Mutations in a minibinder against a Colwellia redoxin domain-containing protein

The starting design was a 70-residue minibinder that set its first helix and fourth strand against a redoxin domain-containing protein from Colwellia. All structures and outcomes described here were computed by modelling and assessing the interface, and none was measured.

Target sequence: MNMSAIKQVTLQLFLITLLSMSSTLALAQGEVFTKVAFEQVKSKYKGQRWLMLMWSIDCPPCMKELSLIQKLRKEKPSLTVVIVNTDADEESFSEVRKILTQFELQDLDNYYFADGEADSSRYIIDPSWYGELPRSYFVEPNATFHGKSGLIAESFLKKWFQI

Starting design: DKIKVEVEVRKGGKRRRIVFEIEDEDFEFNDEEIERLRKLAHKLAKKFKDADSVYIKFEKDGKELAFFFR

The predicted pose of the binder on its target:
Amino acid sequence: MNMSAIKQVTLQLFLITLLSMSSTLALAQGEVFTKVAFEQVKSKYKGQRWLMLMWSIDCPPCMKELSLIQKLRKEKPSLTVVIVNTDADEESFSEVRKILTQFELQDLDNYYFADGEADSSRYIIDPSWYGELPRSYFVEPNATFHGKSGLIAESFLKKWFQI
Amino acid sequence: DKIKVEVEVRKGGKRRRIVFEIEDEDFEFNDEEIERLRKLAHKLAKKFKDADSVYIKFEKDGKELAFFFR
């Protein structure tokens, strides 16, 4: 095997690695929330307990919940939390990414409401939700959703996740 | 027994803070009462529908429950 062929393969592997890393960073705020995306995440986690947590960059008590999820993930890395940003404002994306990175939550399943689609996205999730935050859905293995509003107690989350 | 209610209304960079109390003899922060407060918070927030955001906090015996509406 000559030195020219080795250099070419090494360069191609390096370039593929760089492209993969760049693509991952471009999706830090997650995917747009749609009815299809919602059905996909429900199917993905069928059979287990999980939490869907809604938040906004302007919601002070939501920051306490994000911090709490960060803490609990360190205790049990396998816990399943799906995070949904409700700002519905593309100008918020840089702050959303900053906050998710700050709490080390960017590698979870993250979704965001499309610009101007807050009401329709909320209705897809739960018509009885008034849009108040903090808002969470505790989802049982049989896909039963239990909505709760207000800051969740740490002891309740530990019990839910069996920590 | 009294539940302290704080409402903070934000509009155009201005903040307006309203504090009052509601009487509830046997109130406790359980699921049924939290649902009742959620509905009350929604009604309060609707009175300020021209606001940019409304923050509502209920407090009793060192415990609190807060909701944010935008």

On the binder's helix, Asp31 formed a salt bridge with target Lys148, while Arg38, Lys39 and His42 gathered around target Tyr130. On the strand, Phe67 and Phe69 flanked target Glu132, and Phe68 shared a backbone hydrogen bond with target Leu133. The binder's Tyr55 rested on target Pro61, and its terminal Arg70 paired with target Asp58 and Asp87. Each mutant was made from, and compared with, the best design so far, called the parent.

1. Lys39→Met/Phe68→Ile was predicted to bind worse. Met39 lost the contact with target Tyr130, and Ile68 kept the backbone hydrogen bond but packed against only Cys59 of the target's Asp58, Cys59 and Leu133. A new salt bridge from binder Glu64 to target Lys64 apparently did not compensate.

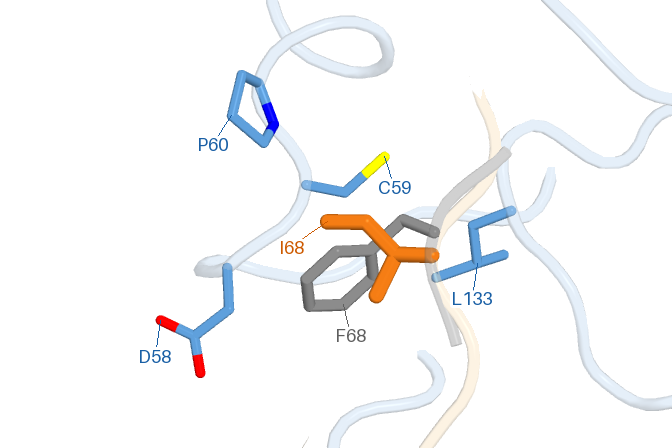
Phe68→Ile beside target Asp58, Cys59 and Leu133, with the old side chain gray, the new one orange and target residues blue. The close-ups each come from a single predicted structure, whose polar contacts are dashed; only those that persist from model to model count as bonds in the text.

2. Arg38→Gln was expected to hurt greatly, and the binder could not be placed reliably. Arginine had hydrogen-bonded to the target's Ser128 backbone, lain against Tyr130 and formed a salt bridge with Glu132. Glutamine probably lacked the reach and charge for this role, although it removed a like charge near target Arg135.

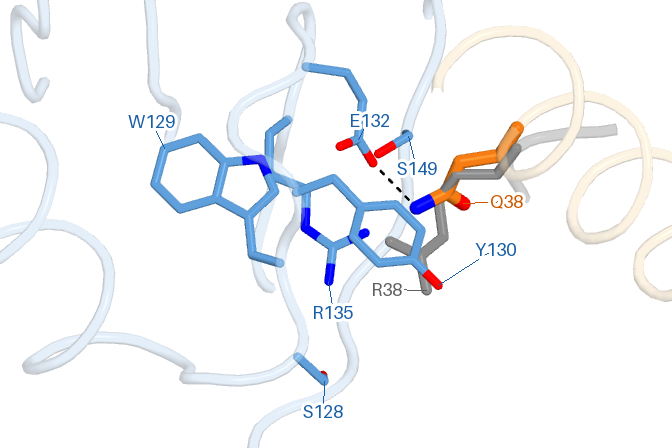
Arg38→Gln among target Ser128, Tyr130, Glu132 and Arg135.

3. With Phe69→Tyr/Arg70→Val, the modelled interface deteriorated sharply, leaving the pose uncertain. Valine could not replace the salt bridges to target Asp58 and Asp87, a plausible cause, but the added hydroxyl near target Glu132 was not tested separately.

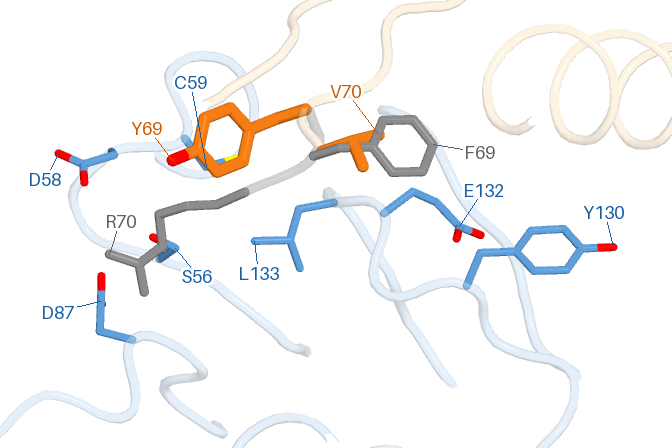
Phe69→Tyr/Arg70→Val, laid onto the parent's pose, near target Asp58, Asp87 and Glu132.

4. Phe68→His/Phe69→Arg was predicted to bind far worse, with no dependable placement. Two hydrophobic rings that had covered target Cys59, Leu133 and Glu132 gave way to polar side chains, which may have undone the strand's packing.

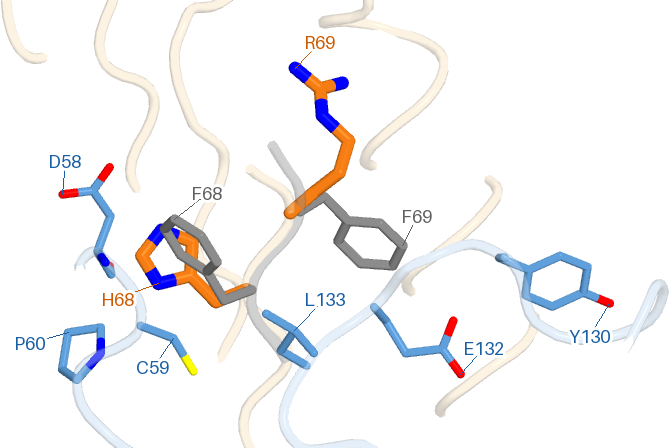
Phe68→His/Phe69→Arg, laid onto the parent's pose, near target Cys59, Glu132 and Leu133.

5. Phe69→Trp was predicted to bind better and became the parent. Tryptophan kept the contact with target Glu132, extended onto Gly131 and hydrogen-bonded to the Tyr130 backbone. Indole offers a broader face than phenylalanine and an NH donor, both of which likely suited this target loop.

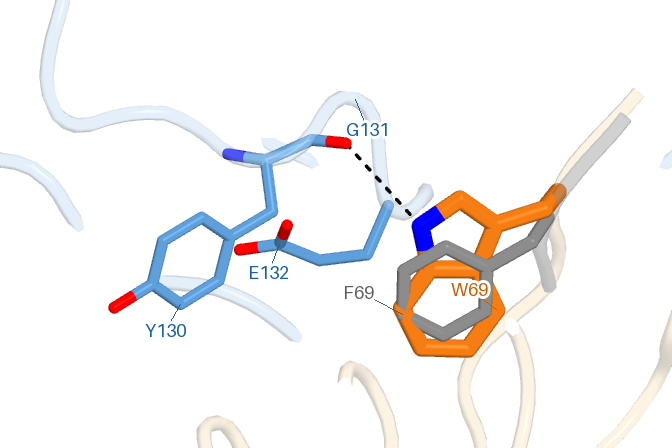
Phe69→Trp against target Tyr130, Gly131 and Glu132.

6. His42→Tyr/Ala66→Glu improved the modelled interface, and both mutations were carried forward. Tyr42 lay against target Tyr130 as histidine had. Where alanine had only grazed the target, Glu66 rested on its Pro61 and formed a salt bridge with its Lys64, although binder Phe67 lost touch with target Gly150. The new charge pair is an appealing explanation, but either mutation could have contributed.

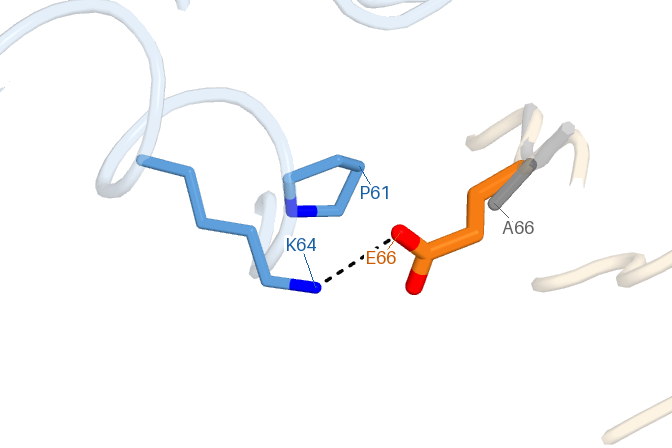
Ala66→Glu beside target Pro61 and Lys64.

7. Glu66→Thr/Phe68→Tyr was expected to hurt badly. Short, neutral threonine gave up the salt bridge with target Lys64 and most of the contact with Pro61. Tyr68 retained the ring's contacts except for target Pro60, which Phe68 reached in this parent. Both losses may have mattered.

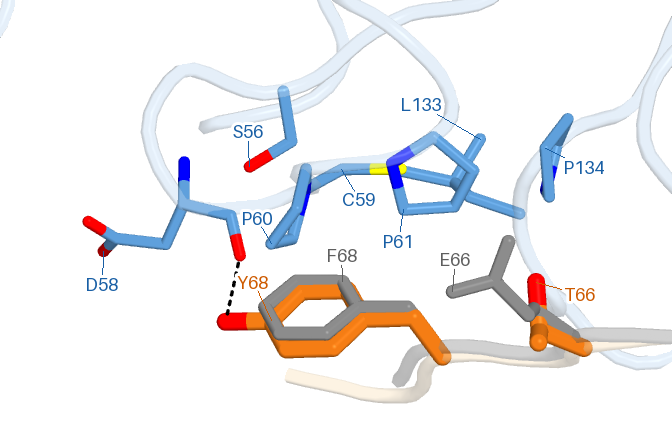
Glu66→Thr/Phe68→Tyr near target Cys59, Pro60, Pro61 and Leu133.

8. Ile34→Val/Arg70→Leu was predicted to bind much worse. Position 34 lost only a marginal contact with target Ser149. Leu70 touched target Ser56 and Asp87, but the salt bridges to Asp58 and Asp87 were gone, suggesting that hydrocarbon was a poor substitute for charge at this acidic patch.

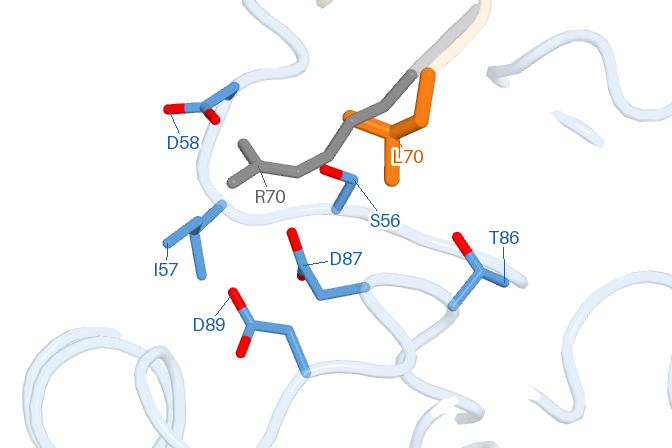
Arg70→Leu among target Ser56, Asp58, Asp87 and Asp89.

9. Phe67→Tyr left predicted binding about the same, and the parent was retained. Either ring lay against target Glu132 and Ser149, so the hydroxyl seemed to add little. Elsewhere, binder Tyr55 regained contact with target Pro61, while binder Arg38 lost its hydrogen bond to target Ser128.

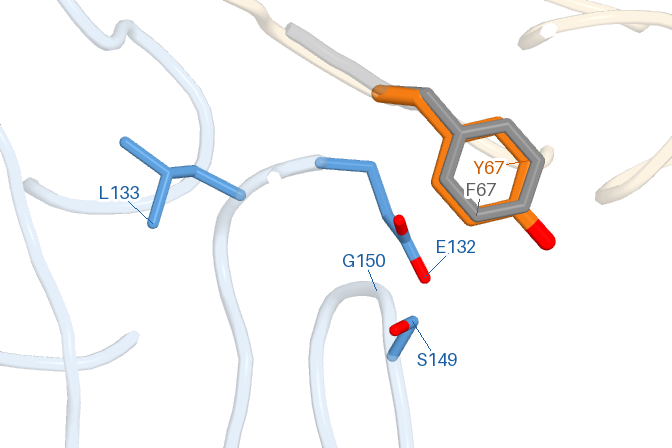
Phe67→Tyr beside target Glu132 and Ser149.

10. With Arg38→Leu/Phe68→Pro, the modelled interface deteriorated severely, and no trustworthy pose emerged. Leucine could not reproduce arginine's polar bonds to target Ser128 and Glu132. Proline lacks a backbone NH and fits strands poorly, so it may also have disrupted the pairing with target Leu133.

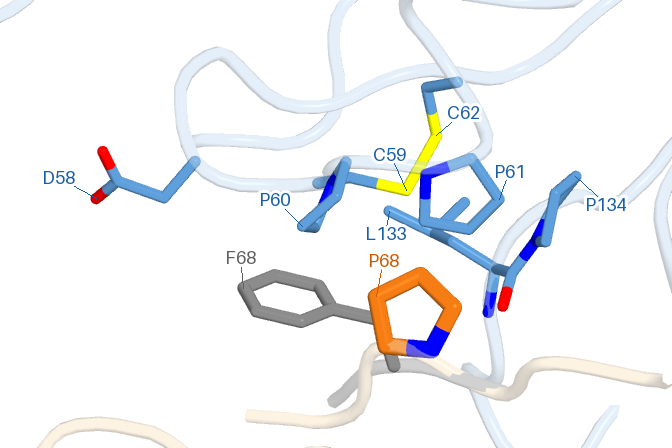
Phe68→Pro, laid onto the parent's pose, near target Cys59, Pro60 and Leu133.

11. Arg38→Gly/Phe67→Ala was predicted to bind far worse, and the binder's position was unresolved. Both original side chains had contacted target Glu132, so trimming them presumably emptied that part of the interface. Glycine may also have loosened the helix.

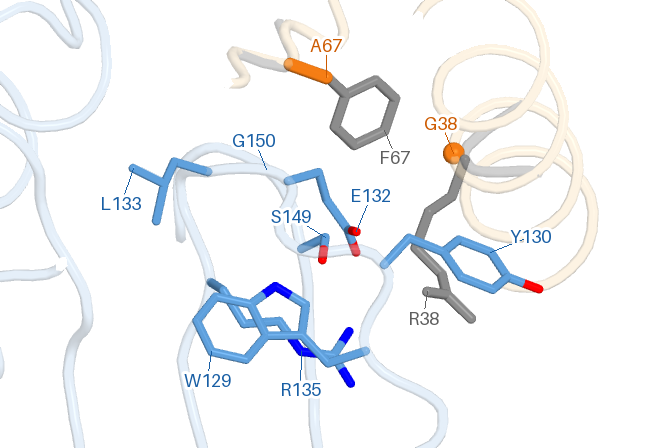
Arg38→Gly/Phe67→Ala, laid onto the parent's pose, near target Tyr130, Glu132 and Ser149.

12. Phe68→Asn/Arg70→Leu was expected to hurt greatly. Asn68 added a hydrogen bond to the target's Leu133 backbone but lost all the ring's packing, while Leu70 touched target Asp58 and Cys59 without any salt bridge. Binder Lys39 and Glu66 lost their contacts too, suggesting that the disturbance spread beyond the mutated sites.

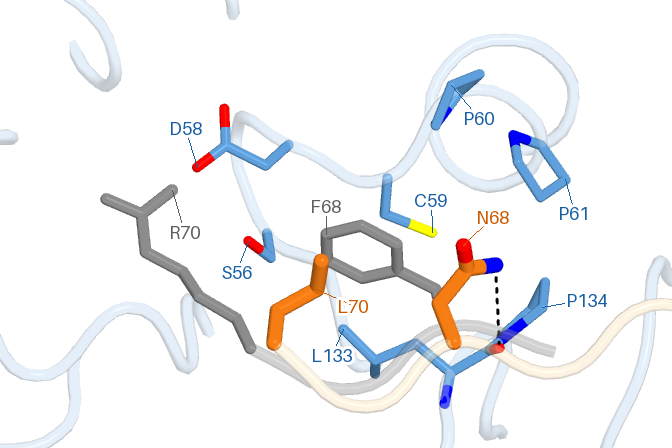
Phe68→Asn/Arg70→Leu near target Asp58, Cys59 and Leu133.

13. Tyr42→Leu/Glu66→Tyr made the modelled interface deteriorate sharply, and the binder shifted. Leu42 left target Tyr130, while Tyr66 forfeited the salt bridge to target Lys64, lay on Pro60 and Pro61, and paired its backbone with Leu133. Binder Ile34, Glu35 and Leu65 picked up contacts, but Arg38 lost its hold on target Ser128 and Glu132, probably a costly exchange.

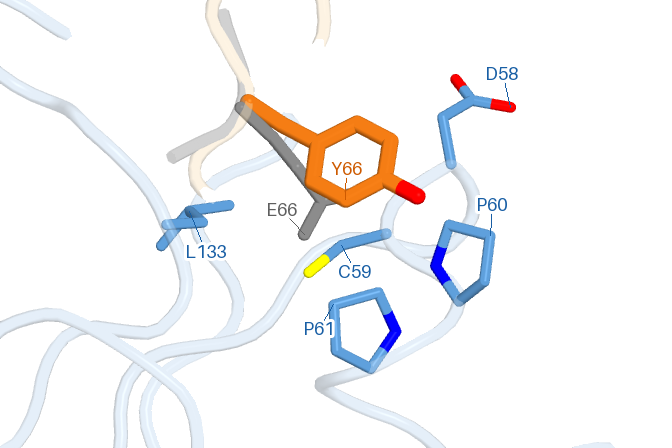
Glu66→Tyr near target Pro60, Pro61 and Leu133, with the parent laid onto the new pose.

14. Arg38→His/Leu65→Phe was predicted to bind much worse, without a credible pose. Leu65 had only brushed target Ser149 and Gly150. Histidine is shorter than arginine and mostly neutral, so the result echoed mutant 2, though the added bulk at position 65 could also have hurt.

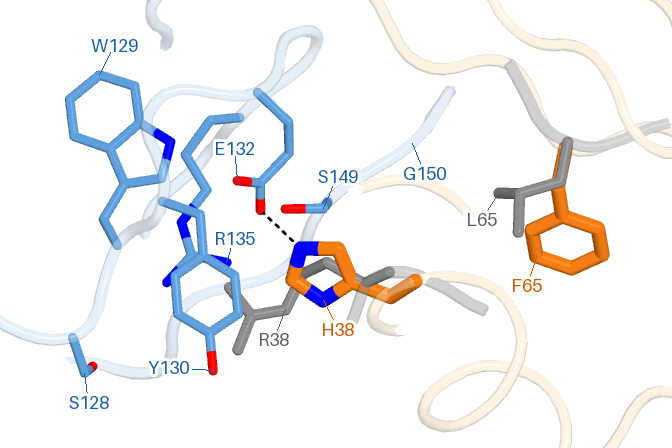
Arg38→His/Leu65→Phe near target Ser128, Glu132, Ser149 and Gly150.

15. Phe68→Trp was expected to make little difference and was not kept. Tryptophan preserved the existing contacts, reached target Ser56 and hydrogen-bonded to the Asp58 backbone, while binder Arg70 gained a hydrogen bond to target Ser56. The site seemed to tolerate a larger ring, but the contacts did not explain why no benefit followed.

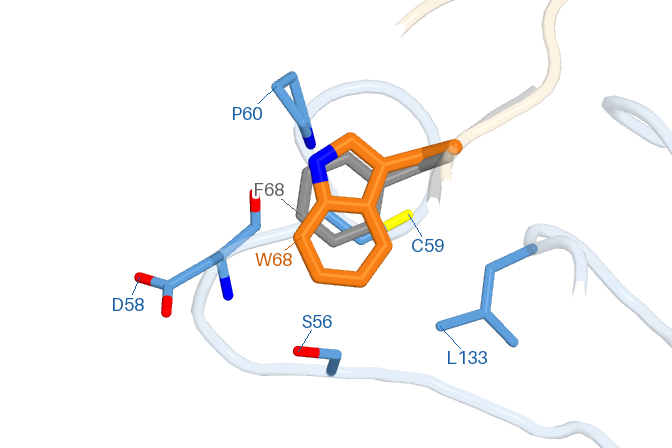
Phe68→Trp against target Ser56, Asp58, Cys59, Pro60 and Leu133.

16. Lys4→Arg/Phe67→Leu was expected to help, and this mutant became the parent. Position 4, on the binder's first strand, had no stable target contact before or after, and Leu67 met target Glu132 and Ser149 just as phenylalanine had. A ring therefore appeared unnecessary at 67, but the contacts left the gain unexplained.

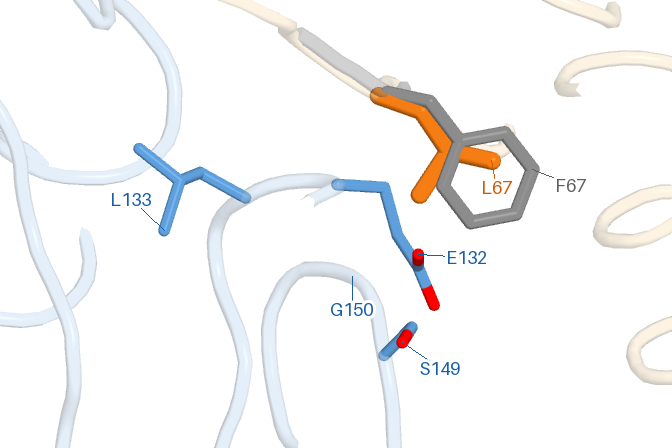
Phe67→Leu beside target Glu132 and Ser149.

17. Glu64→Leu/Arg70→Lys was predicted to bind far worse. In this parent Arg70 bridged target Asp58, Asp87 and Asp89, whereas lysine reached only the first two, perhaps because its single amine spans less than a guanidinium group. Binder position 64 also lost a faint contact with target Lys64. Elsewhere, binder Trp69 slipped off target Gly131, and binder Arg38 met target Ser149.

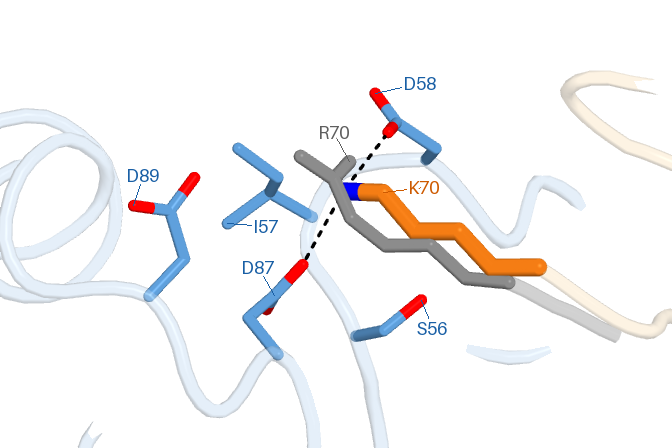
Arg70→Lys among target Asp58, Asp87 and Asp89.

18. With Tyr42→Leu alone, the modelled interface deteriorated. Leucine still touched target Tyr130, but binder Arg38 and Lys39 no longer did, and Arg38 lost its hydrogen bond to target Ser128 while gaining contact with Ser149. The aromatic ring may have helped seat the whole helix against this loop.

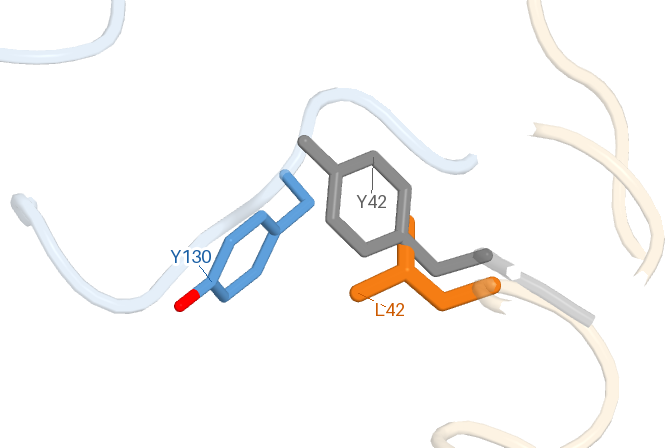
Tyr42→Leu beside target Tyr130.

The best design was mutant 16, carrying Lys4→Arg/His42→Tyr/Ala66→Glu/Phe67→Leu/Phe69→Trp. It was predicted to bind far better than the starting design, and its interface was modelled with confidence.

Final design: DKIRVEVEVRKGGKRRRIVFEIEDEDFEFNDEEIERLRKLAYKLAKKFKDADSVYIKFEKDGKELELFWR

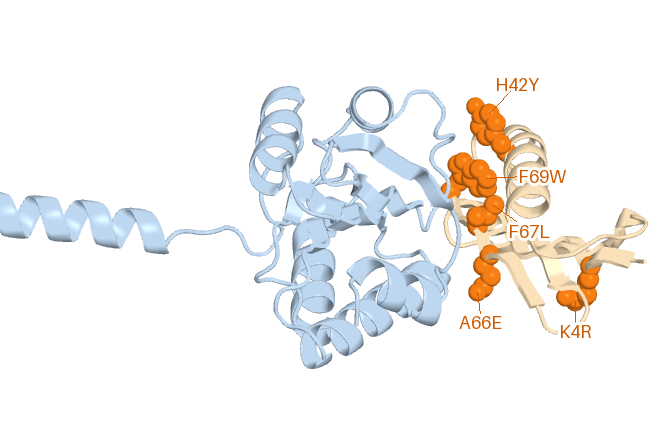
The final complex, with the target pale blue, the binder pale orange and side chains that differ from the start as orange spheres.

For this target, the predictions favored two binder arginines: Arg38, engaging the target's Ser128, Tyr130 and Glu132, and Arg70, facing its Asp58, Asp87 and Asp89. Every mutant that replaced either fared far worse, although Arg70 was never changed alone. Along the binder's strand, they favored Phe or Trp at 68, backbone-paired with target Leu133, and Trp69 against the target's Tyr130 to Glu132 loop, the only gain traced to a single mutation. Binder Tyr42 on target Tyr130, Glu66 opposite target Lys64 and Leu67 beside target Ser149 completed the preferred set, supported by the binder's original Asp31 and Lys39. The predictions argued against shortening or neutralizing the arginines, removing the charge at 66, putting leucine at 42, or placing a small or polar residue at 68.